# Designing a nanobody against a META domain-containing protein

The target was a META domain-containing protein from Bacteroidota.

Target sequence: MKHIILCALVISFFSCSPKLAPDSDWGRQRWVLVDLKGVPVQLSGSNRDAFVEFSTSDKRVSGNGGCNRFNGTYVIEKKGSIKFNEVVSTKMSCPDIAFETAFLEALNAVDRYDTEENSLFLKDGNKVMMILKSR

Starting nanobody, numbered sequentially along the chain: QVQLQESGGGLVQPGGSLRLSCAASGDISSFDRMGWYRQSPGKQRELVATIFSSGSRFHVYSVKGRFTISRENAKNAWYLQMNSLKPEDTGVYYCHAVDYDLEKSWGQGTQVTVSS

This is the structural model for those sequences.
């Protein structure tokens, strides 16, 4: 039965499924912030909650950092890596400027990600910077 | 593949307490993170609490101050202490772990029911 090993190798190719970048389930989902640098975020359930959205077609990131909209780009070079670039925000007056500043600083520090169920973990090395939930 | 087993679920009155335990078949020092999800009737399974390899902890806002995640490396176990329980905490609670290779393990779930 010398050919059993070849069947195992074919099964290996199924293991090369598309986890190298955000898939269609990731794109255009709204990832609502539930934790910022270890501080849980109370959700209102409205569009005022802080969130991140990804565009997989043009590799753009956008969302709301608390009161201002932001946009930028993202790069994923290998499984589990992500870097946000050219992140800019609108400049409206913000009642909680400390929260928004911490949000944008956390986003710019991210270099890793992991997803499970409807949760997204954005990390700087082993330090979790943001936890988000899809809606 | 690591096997996870929950215990400590049950029926409790509002305001009561429960302690959930998760026992792992392997060394939990090899996990990137371990934690608890819950599924309420008619809803998607949601993250409740996580403890990371760094020792940092996350609790969802609705349980902040009421639930506490902890771990015991010597026993290959982690826990969810649930105080001041409310009817909306009712659901099936699953322990969950992710290793450094991003391989994920789930328990079978334990029922928590908070009702008078």
């Amino acid at each position: 039965m010398k050919h059993i090993i070849l069947c195992a190798l074919v099964i290996s190719f199924f293991s090369c499924s598309p986890k190298l970048a955000p898939d269609s389930d990731w794109g255009r989902q709204r990832w609502v912030l539930v934790d910022l640098k270890g501080v849980p975020v109370q959700l209102s359930g409205s569009n005022r909650d802080a969130f991140v959205e990804f565009s997989t077609s043009d590799k753009r990131v956008s969302g709301n950092g608390g009161c201002n909209r932001f946009n930028g780009t993202y790069v994923i070079e290998k499984k589990g890596s992500i870097k946000f670039n050219e992140v800019v925000s609108t400049k409206m007056s913000c009642p909680d400027i400390a929260f928004e500043t911490a949000f944008l600083e956390a986003l710019n520090a991210v270099d890793r990600y992991d997803t499970e169920e409807n949760s997204l973990f954005l990390k700087d090395g082993n330090k979790v910077m943001m936890i988000l939930k899809s809606r | 593949q690591v096997q996870l087993q929950e215990s400590g679920g049950g029926l409790v009155q509002p305001g009561g307490s429960l302690r959930l335990s998760c026992a792992a078949s392997g060394d939990i020092s090899s996990f990137d993170r371990m934690g608890w999800y819950r599924q309420s009737p008619g809803k998607q399974r949601e993250l409740v609490a996580t403890i990371f390899s760094s020792g940092s902890r996350f609790h969802v806002y609705s349980v902040k101050g009421r639930f506490t995640i902890s771990r015991e490396n010597a026993k290959n176990a982690w826990y969810l202490q649930m105080n001041s329980l409310k009817p909306e905490d009712t659901g099936v609670y699953y322990c969950h772990a992710v290793d450094y290779d991003l391989e994920k393990s789930w328990g079978q779930g334990t029922q928590v029911t908070v009702s008078s």

All structures and effects below were computed rather than measured, and real binding may differ.

## CDR2 and the surface around target F121 and I131

The first round tried F58→I in the binder's CDR2, which was expected to reduce affinity. The phenylalanine had rested against target V34, D35 and I131, whereas the smaller isoleucine kept D35 and I131 but no longer reached V34. Elsewhere, binder R33 and L47 came away from target F121, and binder L102 from D114, suggesting a loosening well beyond the substituted site. The starting design remained the template, the best design so far and the basis for the next round.

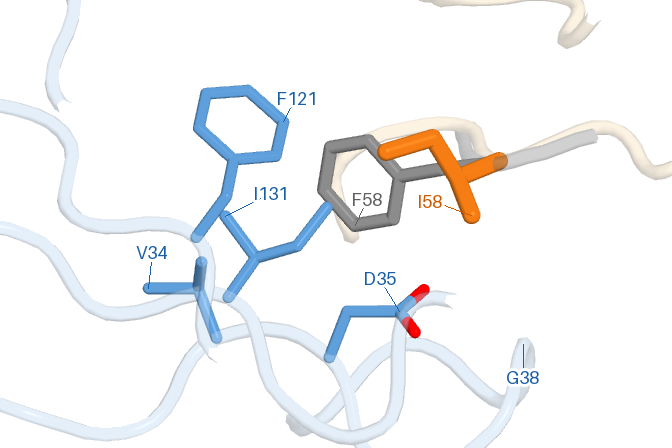
F58→I near target V34, D35, F121 and I131, with the old side chain in gray, the new one in orange and target residues in blue. These views use one predicted model apiece and draw its polar contacts as dashes; some don't hold up in repeat predictions, and the text doesn't count them.

Round two combined F52→M and H59→Y in CDR2 with L102→Y in CDR3, and the set was predicted to be harmless but no real help. Methionine kept the contact with target V128 and gave up F121. Y59 only grazed D35 and P40, much as histidine had grazed P40, and Y102 lay against D114 as leucine had. Binder F58 traded V34 for G38 and V128, while L47 left F121. Gains and losses may have cancelled, and the template stayed.

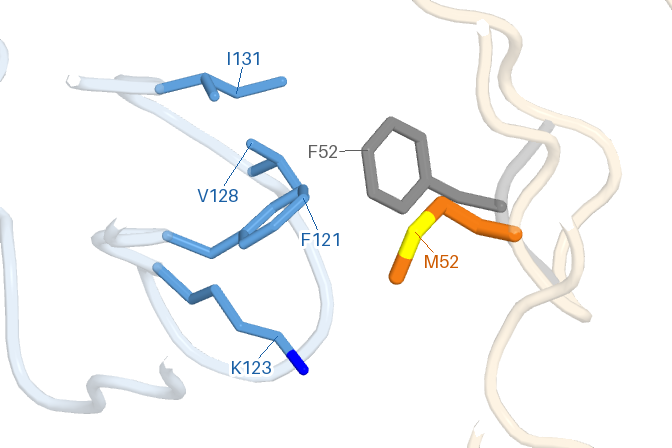
F52→M with target F121, K123, V128 and I131.

## The charged patch at target D114, E116 and K123

H96→K, in CDR3, gave a poorer predicted binder and was dropped. Histidine had lain against target E116 and hydrogen-bonded to it, and lysine replaced that hydrogen bond with a salt bridge. The contacts alone did not explain the decline. Binder R33 and K104 already lay beside E116, so another positive charge on a long, flexible side chain may have added less than the compact ring had.

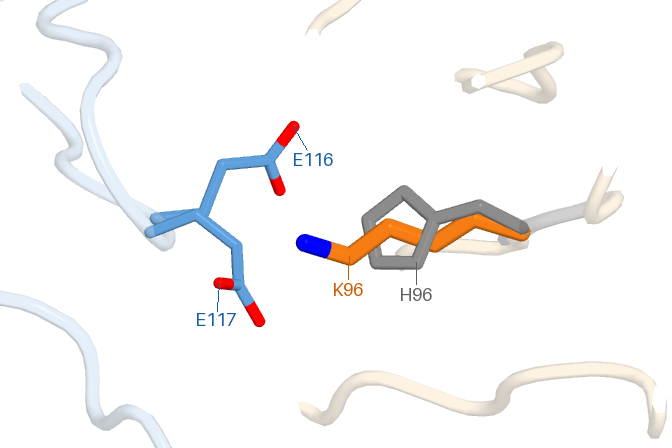
H96→K beside target E116 and E117, with the old binder laid onto the new pose.

The fourth round made D32→S and R33→H in CDR1 together with F52→Y, and scored far below the template. No reliable binding arrangement emerged. In the template, D32 had formed a salt bridge with target K123, while R33 had paired with D114 and E116 and leaned on F121. Serine is neutral and histidine mostly so, making lost charge pairing a plausible cause, although the tyrosine may have contributed too.

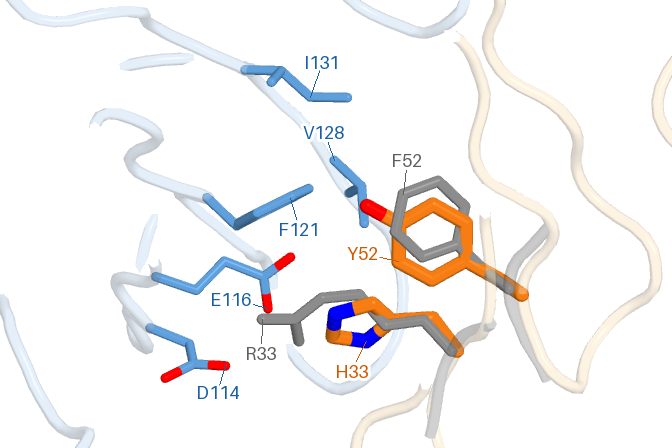
R33→H and F52→Y near target D114, E116, F121 and V128, with the variant laid onto the earlier design's pose.

Next, D32→E, F52→Y and L102→S were together predicted to be harmful. Glutamate preserved the salt bridge to target K123. Tyrosine, however, held only V128 where phenylalanine had also covered F121, and serine did not maintain the leucine's contact with D114. Reduced packing seemed a likelier cause than the exchange of one acid for another, but none was tested alone. The starting design was again retained.

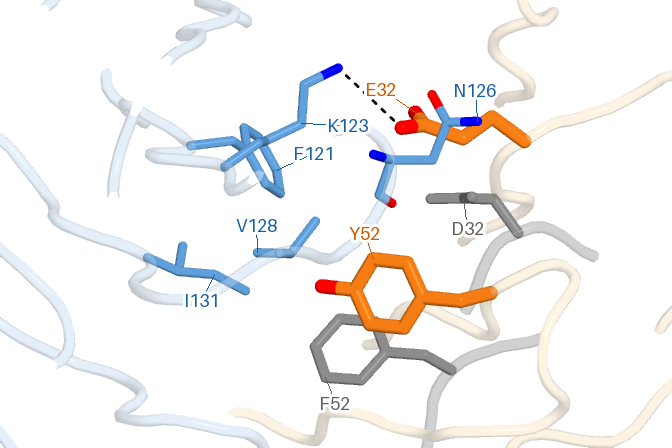
F52→Y and D32→E with target F121, K123, N126 and V128.

## CDR2 between target N126–I131 and D35–G38

The CDR2 pair S54→D and R57→I was expected to enhance affinity, and became the new template. Neither original residue had touched the target consistently, and I57 did not either. D54 brushed target N126 and K127. Adding an acid and removing an arginine made the loop more negative, which might suit the nearby lysine. With such faint contacts this remained an inference, and the credit belonged to the pair.

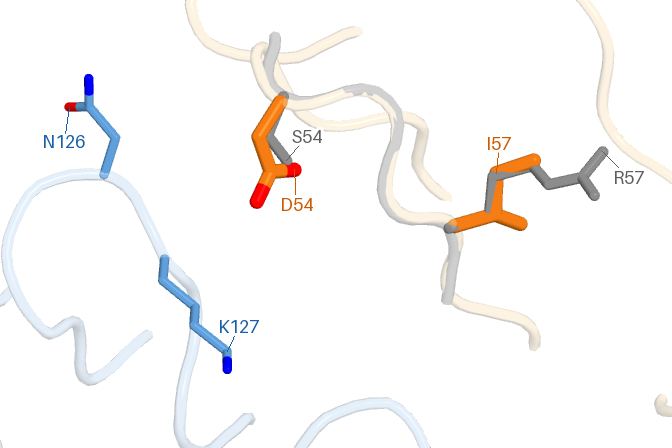
S54→D and R57→I with target N126 and K127.

Round seven applied F58→I to this template and produced a much poorer predicted binder. Phenylalanine had still been lying against target V34, D35 and I131, and with isoleucine the complex could no longer be placed with any certainty. As in the first round, the aromatic ring appeared hard to spare with the rest of the loop left as it was. The substitution was not kept.

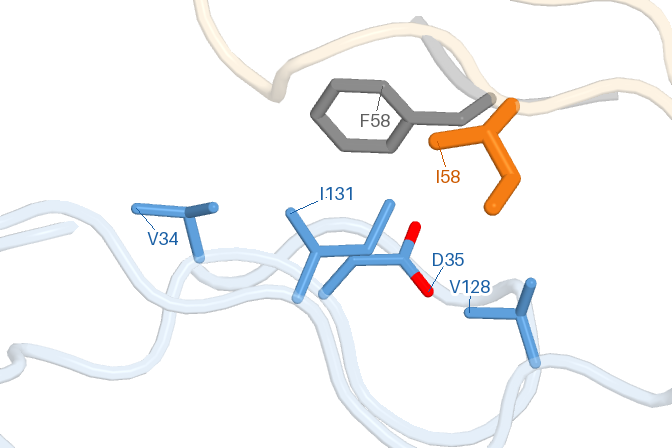
F58→I with target V34, D35, V128 and I131.

In round eight, F52→A, S56→L and F58→I together scored above the template, and all were carried forward. F52 had covered target F121, V128 and I131, whereas alanine only skimmed V128. L56 reached K37 and G38, where serine had made no lasting contact, and I58 gave up V34, kept D35 and I131, and gained V128. Binder S53 also formed a hydrogen bond to the backbone of N126 and binder E46 a salt bridge with K133, although L47 left F121.

Isoleucine at 58 had fared badly on its own, so its setting seemed to matter. Removing the ring at 52 may have let the loop settle differently, or the new leucine may have made up for a loss. The round could not separate these possibilities.

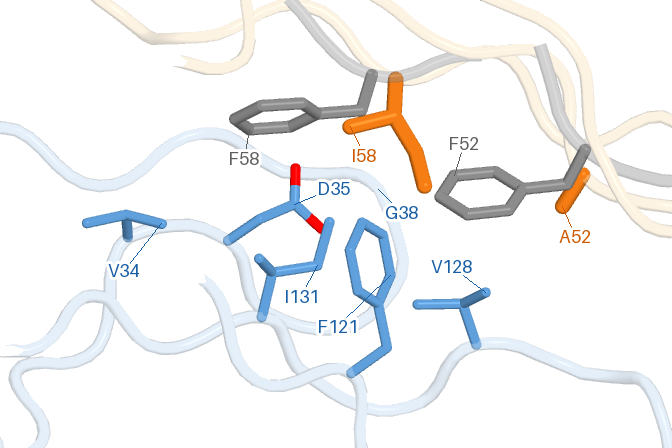
F58→I and F52→A with target V34, D35, F121, V128 and I131.

A52→F with I58→L was expected to reduce affinity sharply, and was set aside. The restored ring regained target F121 and sat against V128, while L58 held I131 but exchanged D35 and V128 for F121. The whole binder shifted. New salt bridges joined binder D32 to target R112 and binder R33 to E116, D54 hydrogen-bonded to the V128 backbone, and R33 moved away from the like charge of K123. However, framework R45 and E46 lost their salt bridges with target E117 and K133. The local gains apparently did not repay the displacement.

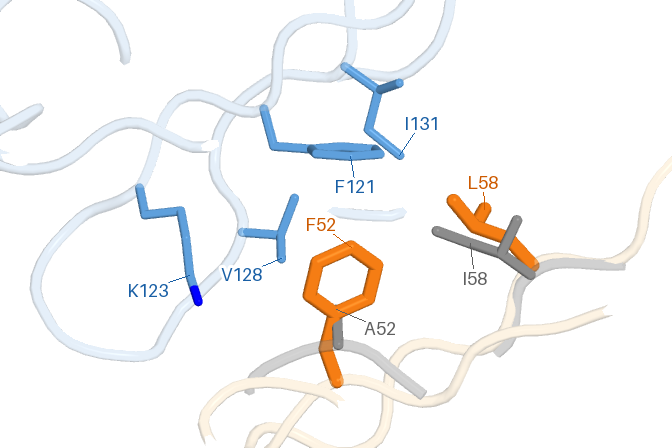
I58→L and A52→F near target F121, V128 and I131, with the old binder laid onto the new pose.

The single substitution S53→A was predicted to be helpful and entered the template. Serine had hydrogen-bonded to the backbone of target N126, and alanine simply nestled against that residue. A hydroxyl must shed water to make such a bond, so its net benefit can be small, and a methyl group may have fitted here at lower cost.

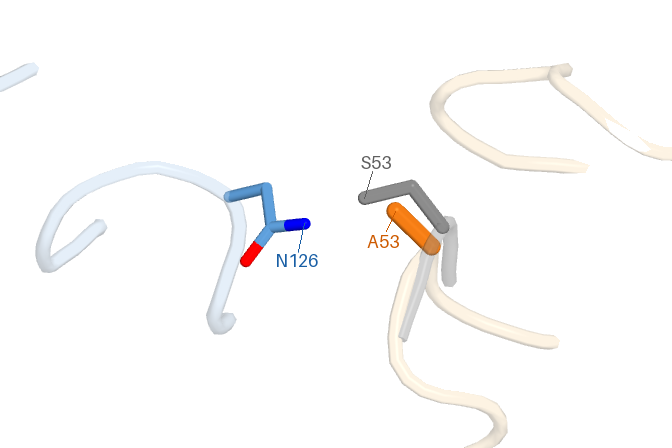
S53→A beside target N126.

Round eleven brought A53→S, L56→V and I58→F, which scored far below the template. Serine now made only glancing contact with target N126. Valine lost K37 and hardly reached G38, and binder D54 came off K127. F58 kept the isoleucine's partners, D35, V128 and I131, and added G38, so broader contact at that position was not enough to offset a looser fit elsewhere in the loop. None of these was kept.

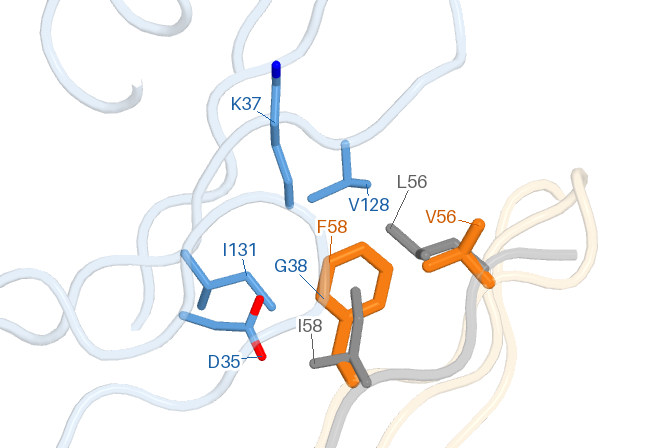
I58→F and L56→V with target D35, K37, G38, V128 and I131.

## Position 56 and the target loop at K37 and G38

Taken alone, L56→V gave a poorer predicted binder. Leucine had lain across target K37 and G38, but the shorter valine just grazed G38. Binder D54 again lost K127, and a new hydrogen bond from framework W106 to target E116 did not compensate. The decline was smaller than in the previous round, suggesting that the substitutions at 53 or 58 had carried a cost of their own. Leucine stayed.

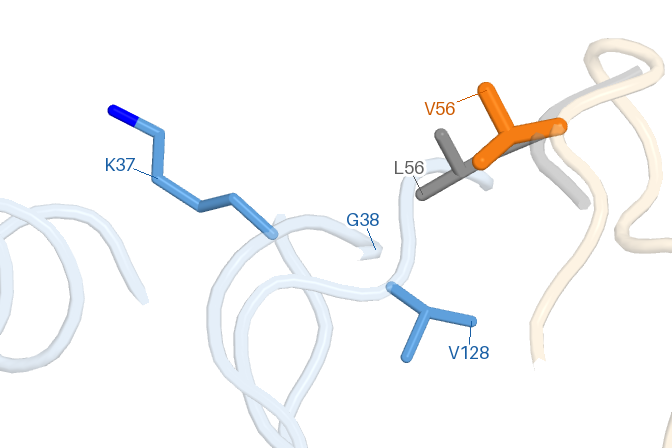
L56→V with target K37, G38 and V128.

L56→I was predicted to be very harmful and was also discarded. Isoleucine has the same volume as leucine, yet like valine it lost target K37 and scarcely met G38. Both branch next to the backbone, whereas leucine branches one carbon farther out, which probably helped it reach the lysine. The contacts did not show why isoleucine fared worse than valine.

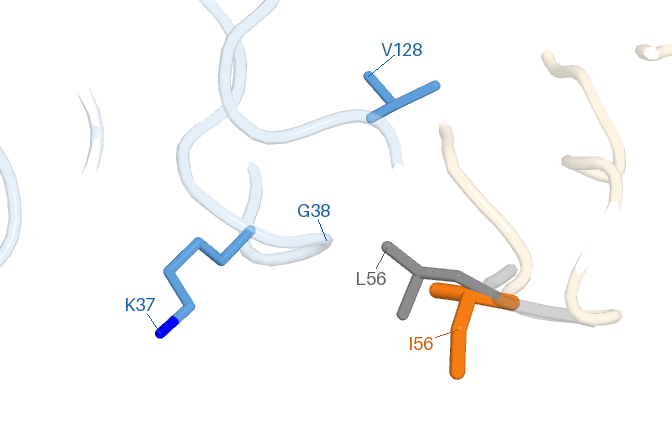
L56→I with target K37, G38 and V128.

The combination D32→Y, L56→P and I58→A was expected to reduce affinity greatly, and its placement on the target was too uncertain to interpret. Tyrosine removed the charge that had paired with target K123. Proline restricted the backbone where leucine had reached K37 and G38, and alanine removed most of the side chain that had met D35, V128 and I131. Any of these could have been responsible, and the template was unchanged.

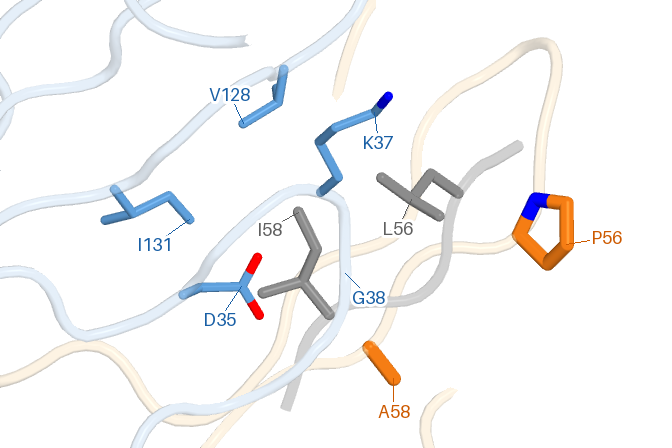
I58→A and L56→P near target D35, K37, G38 and I131, with the variant laid onto the earlier design's pose.

## CDR3, CDR1 and CDR2

L102→G, in CDR3, scored far below the template and was not adopted. By this stage the leucine had no persistent contact with the target, and glycine had none either, so direct contacts offered no explanation. Glycine may have made the loop too flexible to hold H96 and K104 steadily against the target's acidic residues.

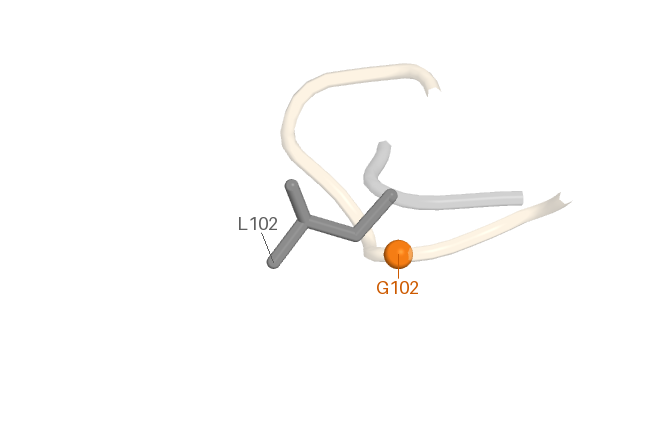
L102→G, with the old binder laid onto the new pose and no target residue close enough to be drawn.

D32→H together with L56→W yielded a much poorer predicted binder, with no dependable bound arrangement. Histidine could not supply the negative charge that had paired with target K123, and tryptophan may have been too bulky for the leucine's place against K37 and G38. Their separate effects were unknown, and neither was kept.

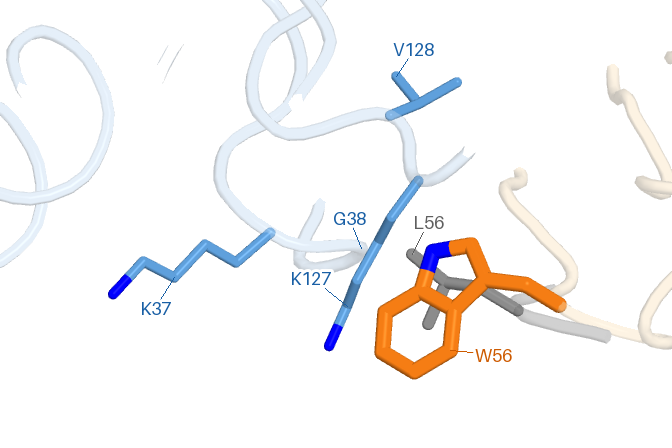
L56→W with target K37, G38, K127 and V128.

## The interface as a whole

The best design was the template from round ten, carrying F52→A, S53→A, S54→D, S56→L, R57→I and F58→I, all in CDR2. It was a far better predicted binder than the starting nanobody, and its interface was modelled with confidence.

Final sequence: QVQLQESGGGLVQPGGSLRLSCAASGDISSFDRMGWYRQSPGKQRELVATIAADGLIIHVYSVKGRFTISRENAKNAWYLQMNSLKPEDTGVYYCHAVDYDLEKSWGQGTQVTVSS

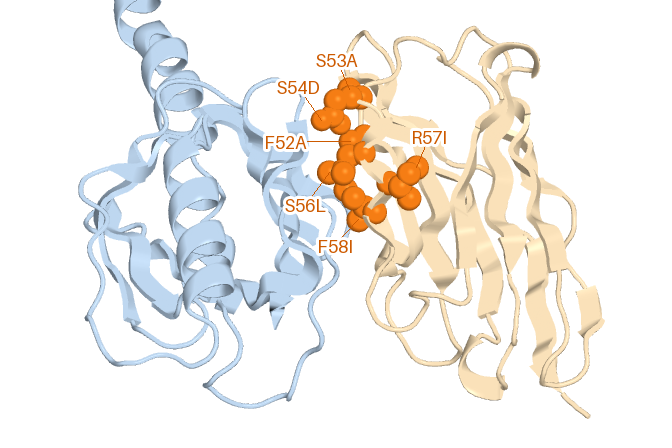
The whole final complex, with the target in pale blue, the binder in pale orange and the side chains that differ from the start as orange spheres.

The predictions favored a binder that complemented the target's charges. Binder R33 and K104 paired with target D114, K104 and H96 engaged E116, and R45 paired with E117, while the acids D32 and E46 met K123 and K133. The framework added broad support: Y37 and W106 lay against target E116 and E117, Q44 hydrogen-bonded to N118, L47 met I131, Y61 covered P40 to Q42, and K64 rested on P40. These framework positions were never varied, so their importance was inferred from structure alone.

In CDR2, the predictions favored alanine at 53 against target N126 and leucine at 56 against K37 and G38, both supported by single substitutions. Alanine at 52 with isoleucine at 58, the latter meeting D35, V128 and I131, was favored only as part of a combination, as was aspartate at 54 near K127 with isoleucine at 57.

The predictions argued against valine or isoleucine at 56, lysine at 96, glycine at 102, and isoleucine at 58 in a loop that still had F52 and S56. Every variant that removed the charge at 32 or 33 also fared very badly, though always alongside other substitutions, so keeping an acid at 32 and arginine at 33 was the safer reading.